# Shaping a Minibinder Interface on a Helix-Turn-Helix Domain Protein

The target, a TFIIEalpha/SarR/Rpc3 HTH domain-containing protein: MNTYNEKEIIHYPNLRTMLMVEKILRDADKMIDREELKRRLPTKVMHQTLNLILKYLEEKGMIIDSHKGILWIYNPSPKLKKAIENAREI

The starting minibinder, 91 residues long: MSELIEAVRIALDYQEGISETTREKVEEALDYLEEKAERASRALKRSILRFMLSELKKYASREDEKFREAIREAREGRYISEAEVRYFLRR

Structure prediction before any mutation:
């Protein structure tokens, strides 16, 4: 599986920044756009770095990144996570 | 997929007491799914469906036929498993 540093590119983000983006999106509990996300981040994050983070999260099925904004969609309960693993595939 | 999207929209419209925040989240996820229908991976589609069904579950009664139809369509399209069907129908 993928860790935060397995997809090496010369511009990949550090773990702290990824966790902060993730927490902001998860805690927003609604769709927010990139401008609002940048405002909630405690440090300035370059545009390219933010785009890489969002692409990674979308690839993992944790967000949707639409023209209207970004929404956190990842929601595994312990029971749902277990049930999904048992029913894997199709 | 169009039948599944339609079933979820109908379930969304019938939910009594649904908060505006929940309605907006599900509507945006539906619009995204419809827009990406042919290009999104099956895993991403499954995540979006699970999200939407999980949000709607908070408001659906066990006897909500519109919600049950959305679950049935998701199962028939193989986007959720029988275990997931049982999870979503449980209160």
């Amino acid at each position: 599986m993928n860790t935060y540093n397995e997809k090496e590119i010369i511009h990949y983000p550090n773990l702290r920044t990824m966790l902060m983006v993730e927490k902001i999106l998860r805690d927003a509990d609604k769709m927010i756009d990139r401008e609002e996300l940048k405002r909630r981040l405690p440090t300035k994050v370059m545009h390219q770095t933010l785009n890489l983070i969002l692409k990674y999260l979308e690839e993992k099925g944790m967000i949707i990144d639409s023209h209207k904004g970004i929404l956190w969609i990842y929601n595994p309960s312990p029971k749902l996570k277990k049930a999904i693993e048992n029913a894997r595939e199709i | 997929m169009s039948e599944l999207i339609e079933a979820v929209r109908i379930a969304l419209d019938y939910q009594e007491g649904i908060s505006e925040t929940t309605r907006e989240k599900v509507e945006e996820a539906l619009d995204y799914l419809e827009e990406k229908a042919e290009r999104a991976s099956r895993a991403l589609k499954r995540s979006i469906l699970r999200f939407m069904l999980s949000e709607l579950k908070k408001y659906a009664s066990r006897e909500d036929e519109k919600f049950r139809e959305a679950i049935r369509e998701a199962r028939e399209g193989r986007y959720i498993s029988e275990a997931e069907v049982r999870y979503f129908l449980r209160r």

The target site combines nonpolar side chains (Met31, Ile64, Leu71 and Ile73) with charged ones (Asp29, Glu58 and Lys68) and extends toward a helix containing Lys79. From binder helix 2, Lys25 and Glu28 form salt bridges with target Asp29 and Lys68, respectively, while Tyr32 hydrogen-bonds to target Glu58. From helix 3, Ser47 hydrogen-bonds to the backbone of target Gly61, and Ile48 and Phe51 rest on the nonpolar surface.

All structures and binding effects here are computed rather than measured, and they may be mistaken. Each step makes one replacement in the parent sequence, meaning the best binder so far, and is judged against it.

## Helices 2 and 3 at the nonpolar surface

Step 1 introduces p.Phe51His, and the modeled complex is greatly destabilized. In the parent sequence, Phe51 lies against target Leu71 and Ile73; with histidine, the binder cannot be placed reliably. The smaller, more polar ring is probably a poor partner for these two hydrocarbon side chains.

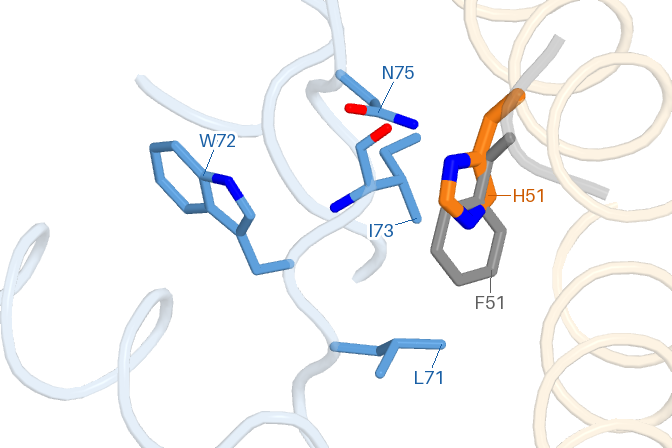
The p.Phe51His variant is overlaid on the parent pose, with the old side chain gray, the new one orange, and target Leu71, Trp72, Ile73 and Asn75 blue. These views use one predicted model apiece and draw its polar contacts as dashes; the text counts only contacts that most of the models share.

Following p.Arg50Gln in step 2, the complex is predicted to be much less stable. Arg50, on binder helix 3, only grazes target Asn75 and Pro76, yet the variant has no dependable binding arrangement. Glutamine is shorter and uncharged, but such light contacts do not explain so large a loss.

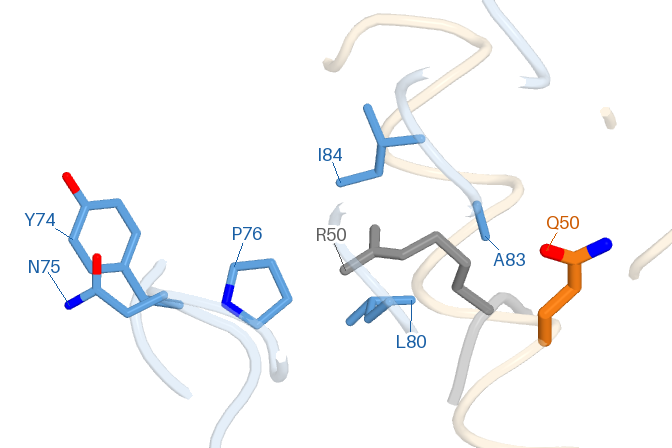
The p.Arg50Gln replacement appears with target Asn75, Pro76, Leu80 and Ile84.

In predicted binding, the p.Tyr32Phe variant of step 3 is severely impaired. Binder Tyr32 touches target Ile64 and Ser66 in addition to bonding with Glu58. Phenylalanine keeps the ring but lacks the hydroxyl, and the binder's placement becomes uncertain. This parent sequence may depend on the hydrogen bond.

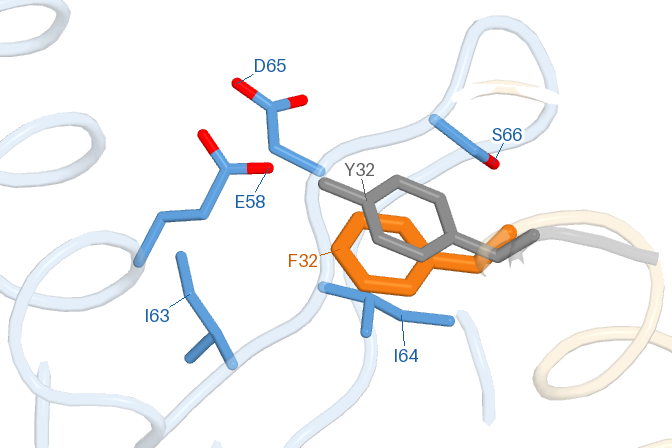
The p.Tyr32Phe variant is overlaid on the parent pose beside target Glu58, Ile64 and Ser66.

When p.Glu28Phe is modeled in step 4, the complex is stabilized. Glutamate touches target Met31 and Lys68; phenylalanine gives up the salt bridge but keeps both neighbors and adds target Ile64, Gly69 and Leu71. Binder Ile48 also reaches target Ile73. Covering more nonpolar surface appears to outweigh the lost charge pair, and Phe28 enters the parent sequence.

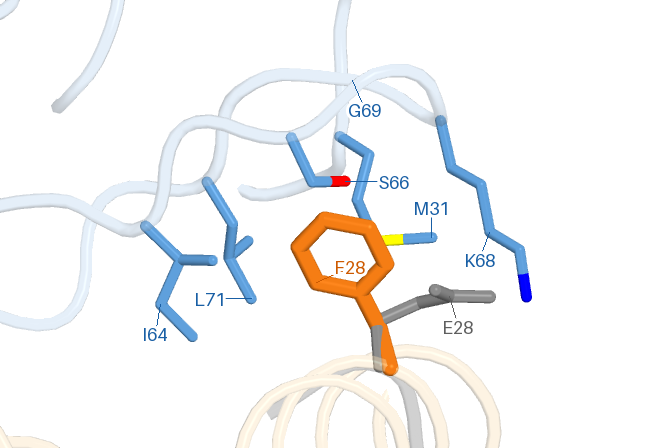
The p.Glu28Phe replacement is shown among target Met31, Ile64, Lys68, Gly69 and Leu71.

## Helix 5 and the contact faces of helices 2 and 3

Step 5 makes p.Tyr87His, after which the computed complex is far less stable. Tyr87, on binder helix 5, makes only glancing contact with target Lys81. Histidine finds no lasting partner, and the binder shifts on the target. The local contact is too slight to account for the result.

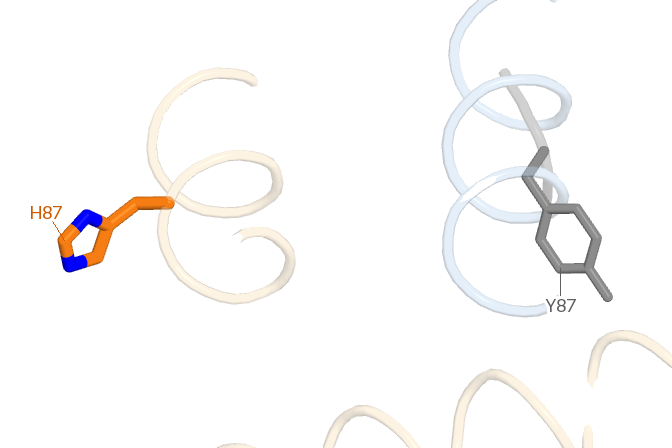
For p.Tyr87His, the parent binder is overlaid on the new pose, with no target residue near enough to draw.

Binding is predicted to be impaired in step 6, p.Tyr32Arg. Arginine turns the hydrogen bond with target Glu58 into a salt bridge, stays against Ile64, and adds Ser66 and a bond to the Asp65 backbone. Elsewhere, binder Asp31 pairs with target Lys68, while binder Ile48 loses target Ile73. Added contacts need not mean improvement: immobilizing a flexible, charged side chain beside nonpolar surface may cost more than they return.

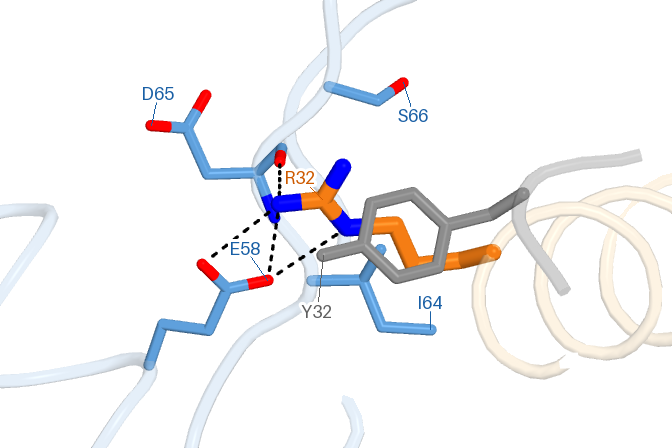
The p.Tyr32Arg replacement is drawn with target Glu58, Ile64, Asp65 and Ser66.

With p.Glu84Leu modeled in step 7, the complex is essentially unaffected in stability. Glutamate on binder helix 5 rests against target Pro78, whereas leucine merely brushes target Ala83. The binder shifts, bringing its Glu3 and Leu4 against target Ala87 and separating its Ile48 from target Ile73. Gains and losses may cancel, and the parent sequence stands.

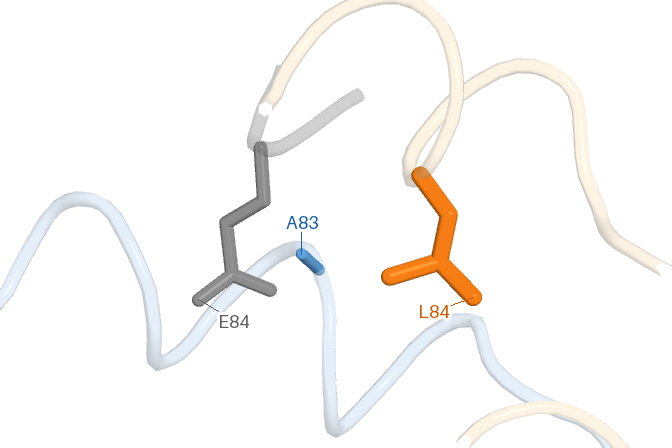
For p.Glu84Leu, the parent binder is overlaid on the new pose near target Ala83.

Following p.Phe51Val in step 8, the modeled complex is much less stable. The ring that meets target Leu71 and Ile73 is gone, and no trustworthy arrangement emerges. Valine is nonpolar but short, which suggests that this position needs reach as well as hydrophobicity.

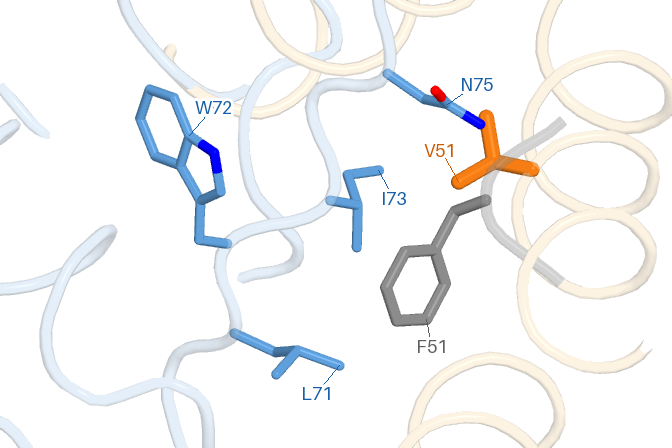
The p.Phe51Val variant is overlaid on the parent pose beside target Leu71, Trp72, Ile73 and Asn75.

Predicted binding is about unchanged for p.Glu35Tyr, step 9. Glu35, on binder helix 2, scarcely reaches target His67, and tyrosine makes no persistent contact. Binder Ser47 loses its bond to target Gly61, and binder Ile48 loses target Ile73, without evident cost. An aromatic ring seems to offer little without a surface to cover, and it is not kept.

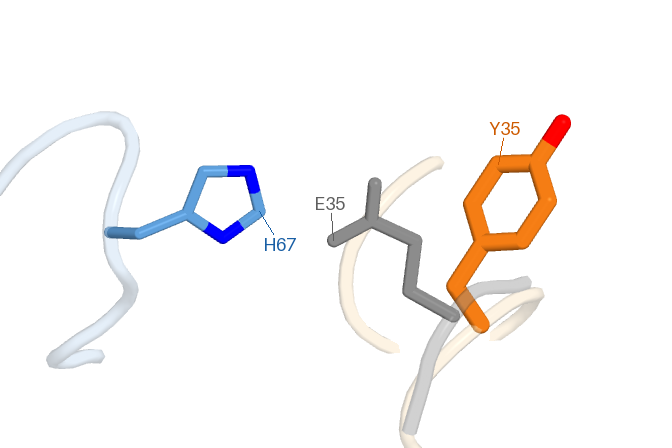
The p.Glu35Tyr replacement appears with target His67.

When step 10 models p.Tyr87Asp, the complex is strongly destabilized. As with histidine, the faint contact with target Lys81 disappears and the binder moves. Both results suggest a preference for tyrosine's large ring, although this parent's contacts do not show why.

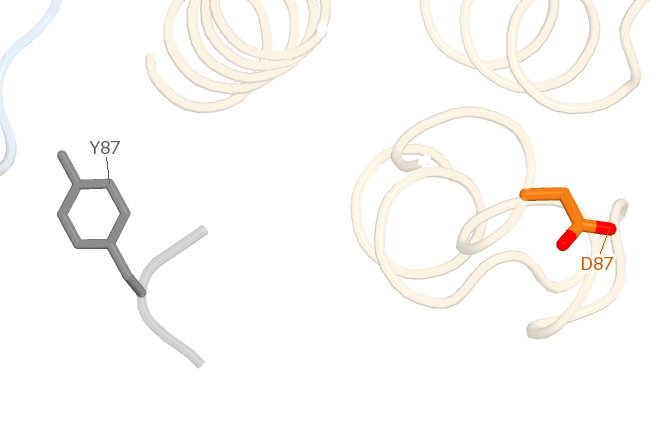
For p.Tyr87Asp, the parent binder is overlaid on the new pose, with no target residue in drawing range.

## Around target Glu58, Asn75 and Asp29

After p.Tyr32Gln in step 11, the complex is predicted to be about equally stable. Glutamine loses the hydrogen bond to target Glu58 but keeps Ile64 and adds Ser66. Binder Lys36 now pairs with target Glu58 and bonds to the Asp65 backbone, perhaps compensating. The parent sequence retains tyrosine.

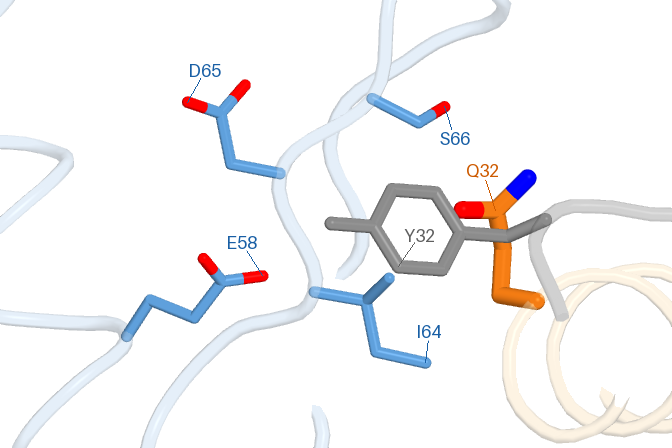
The p.Tyr32Gln replacement is shown with target Glu58, Ile64, Asp65 and Ser66.

In computed binding, the p.Arg50Tyr variant of step 12 is greatly impaired. In this parent, binder Arg50 makes a backbone hydrogen bond with target Asn75; tyrosine simply leans on that residue. Since glutamine also fares badly, arginine's length or charge may matter, but these steps cannot separate the two.

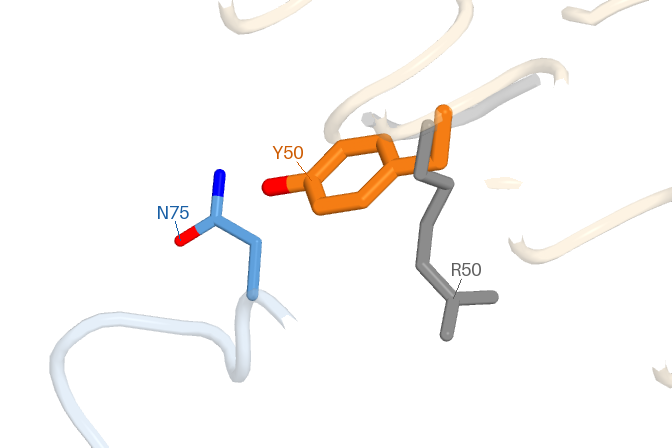
The p.Arg50Tyr replacement is drawn beside target Asn75.

Step 13 introduces p.Tyr32Phe into the current parent sequence, and the modeled complex is stabilized. The ring stays on target Ile64 without the bond to Glu58. Binder Asp31 gains a salt bridge with target Lys68, and binder Arg46 reaches target Ile90. Phe32 is carried forward with Phe28.

The same replacement is very damaging in step 3, and the two backgrounds differ only at position 28. Plausibly, Phe28 anchors helix 2 well enough to make the hydroxyl dispensable, letting two nonpolar rings share target Ile64. This reading also fits the tolerance of glutamine and the penalty for charged arginine.

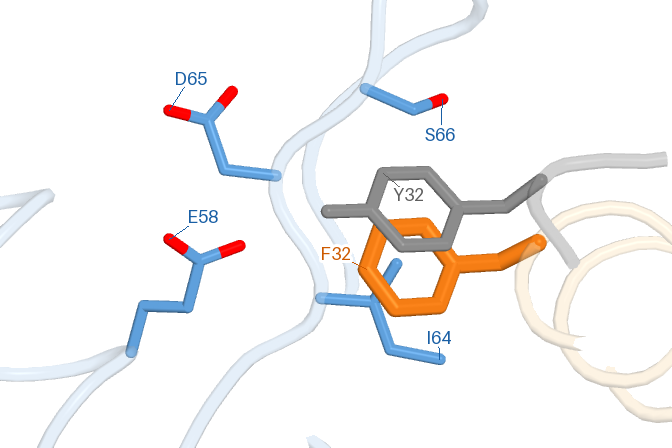
The p.Tyr32Phe replacement appears with target Glu58, Ile64, Asp65 and Ser66.

Following p.Thr21Asn in step 14, predicted stability is about the same. Threonine on binder helix 2 just skims target Asp29, while asparagine hydrogen-bonds to its backbone. The new bond may do little more than replace one with water, and the replacement is not retained.

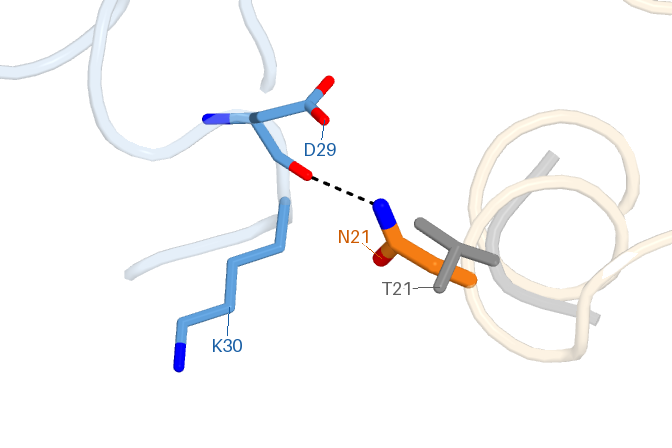
The p.Thr21Asn replacement is shown near target Asp29 and Lys30.

## Helices 3 and 5 along the target's loops and C-terminal helix

Step 15 returns to p.Phe51His, and predicted binding is again severely impaired. Histidine keeps target Ile73 but loses Leu71. Binder Arg46, Arg50 and Ala83 also part from target Ile90, Ile84 and Ala83, respectively, although binder Ser54 gains a hydrogen bond to target Asn75. The improved helix 2 apparently cannot make up for poorer nonpolar coverage here.

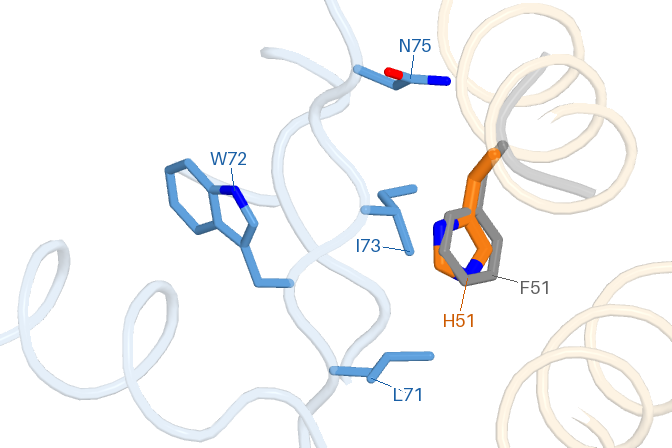
The p.Phe51His replacement is drawn with target Leu71, Trp72, Ile73 and Asn75.

When p.Ala43Phe is modeled in step 16, the complex is sharply destabilized. Ala43, on binder helix 3, has no regular partner, whereas phenylalanine meets target Lys60 and Gly61. Despite new bonds to target Asn75, binder Ser47 loses its bond to target Gly61, and binder Arg46 and Phe88 lose target Ile90 and Leu80. The added bulk may disturb how the rest of the binder sits.

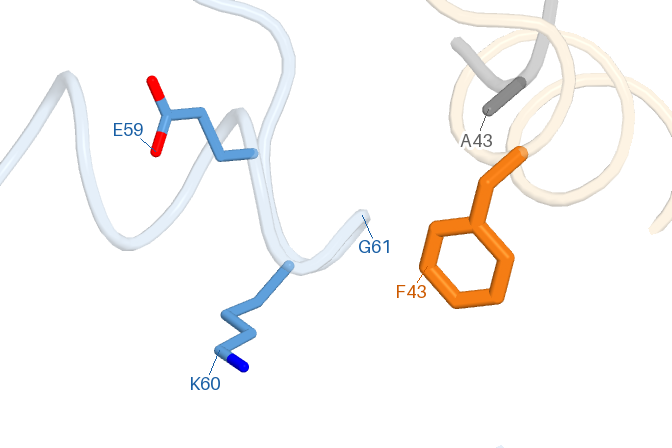
The p.Ala43Phe replacement appears beside target Glu59, Lys60 and Gly61.

Following p.Tyr87Met in step 17, the computed complex is less stable. In the current parent sequence, Tyr87 hydrogen-bonds to target Ser77 and lies against Lys79 and Leu80. Methionine only grazes target Pro78, and the three distant contacts lost in step 15 go again. Tyrosine probably suits this spot by combining a broad ring with a hydroxyl, a pairing that methionine, histidine and aspartate all lack.

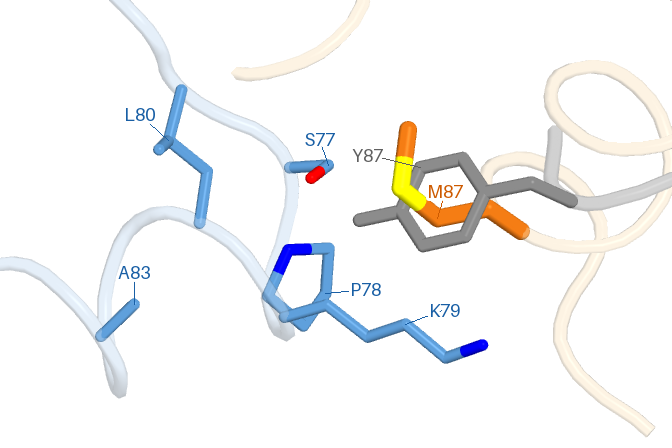
The p.Tyr87Met replacement is shown with target Ser77, Pro78, Lys79 and Leu80.

The p.Ser47Asp variant of step 18 is impaired in predicted binding. Serine fits against target Gly61 and bonds to its backbone; aspartate makes only marginal contact with Gly61 and Ile73. New contacts along binder helix 2 do not offset this. A larger, charged group without serine's hydrogen-bond donor probably fits poorly so near the target backbone.

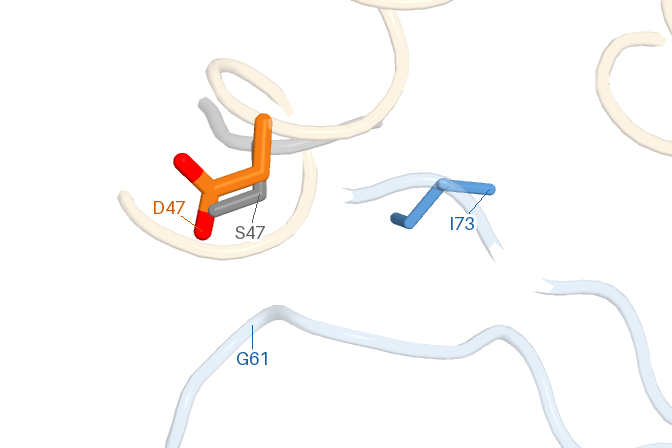
The p.Ser47Asp replacement is drawn with target Gly61 and Ile73.

With p.Phe88Pro modeled in step 19, the complex is greatly destabilized. Binder Phe88 covers target Leu80, while proline holds no contact. The binder shifts and loses contacts with target Ala83, Ile84 and Ile90. Proline removes the aromatic surface and may also distort helix 5, so either effect could be responsible.

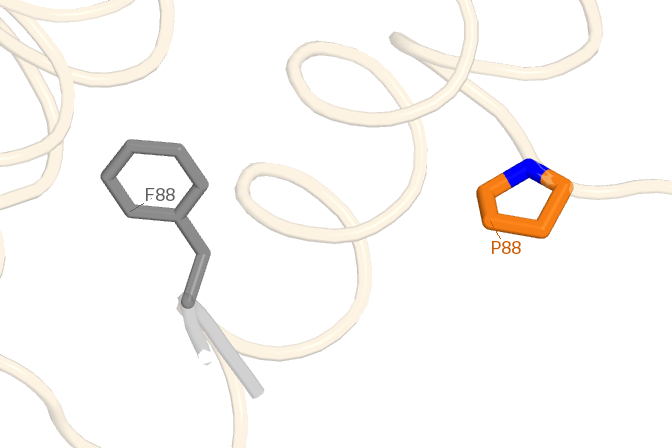
For p.Phe88Pro, the parent binder is overlaid on the new pose, with no target residue close enough to show.

## The whole interface

The best design carries p.Glu28Phe and p.Tyr32Phe: MSELIEAVRIALDYQEGISETTREKVEFALDFLEEKAERASRALKRSILRFMLSELKKYASREDEKFREAIREAREGRYISEAEVRYFLRR

Its predicted binding is far better than that of the starting sequence, and its interface is modeled with confidence.

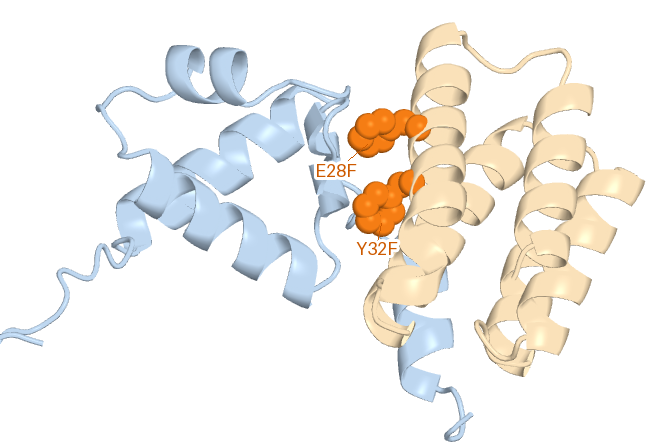
The final complex shows the target in pale blue and the binder in pale orange, with binder Phe28 and Phe32 as orange spheres.

The predictions favor aromatic coverage of this target's nonpolar surface. Binder Phe28 spans target Met31, Ile64 and Leu71, and binder Phe51 covers target Leu71 and Ile73. Phenylalanine is also favored at position 32, against target Ile64, but only in the background containing Phe28. On helix 5, binder Tyr87 and Phe88 meet target Leu80, with the tyrosine also bonding to target Ser77.

Around these rings, the favored design keeps a small hydrogen-bond donor at position 47, arginine at 50 and a small residue at 43. Its Lys25 and Asp31 complement target Asp29 and Lys68, although neither is tested by replacement.

The predictions disfavor smaller or more polar residues at binder positions 51 and 87, arginine at 32, bulk at 43, aspartate at 47 and proline at 88. They give little reward to the replacements tried at 21, 35 and 84. Overall, they favor covering the target's nonpolar side chains while preserving the surrounding fit, more than simply adding hydrogen bonds or salt bridges.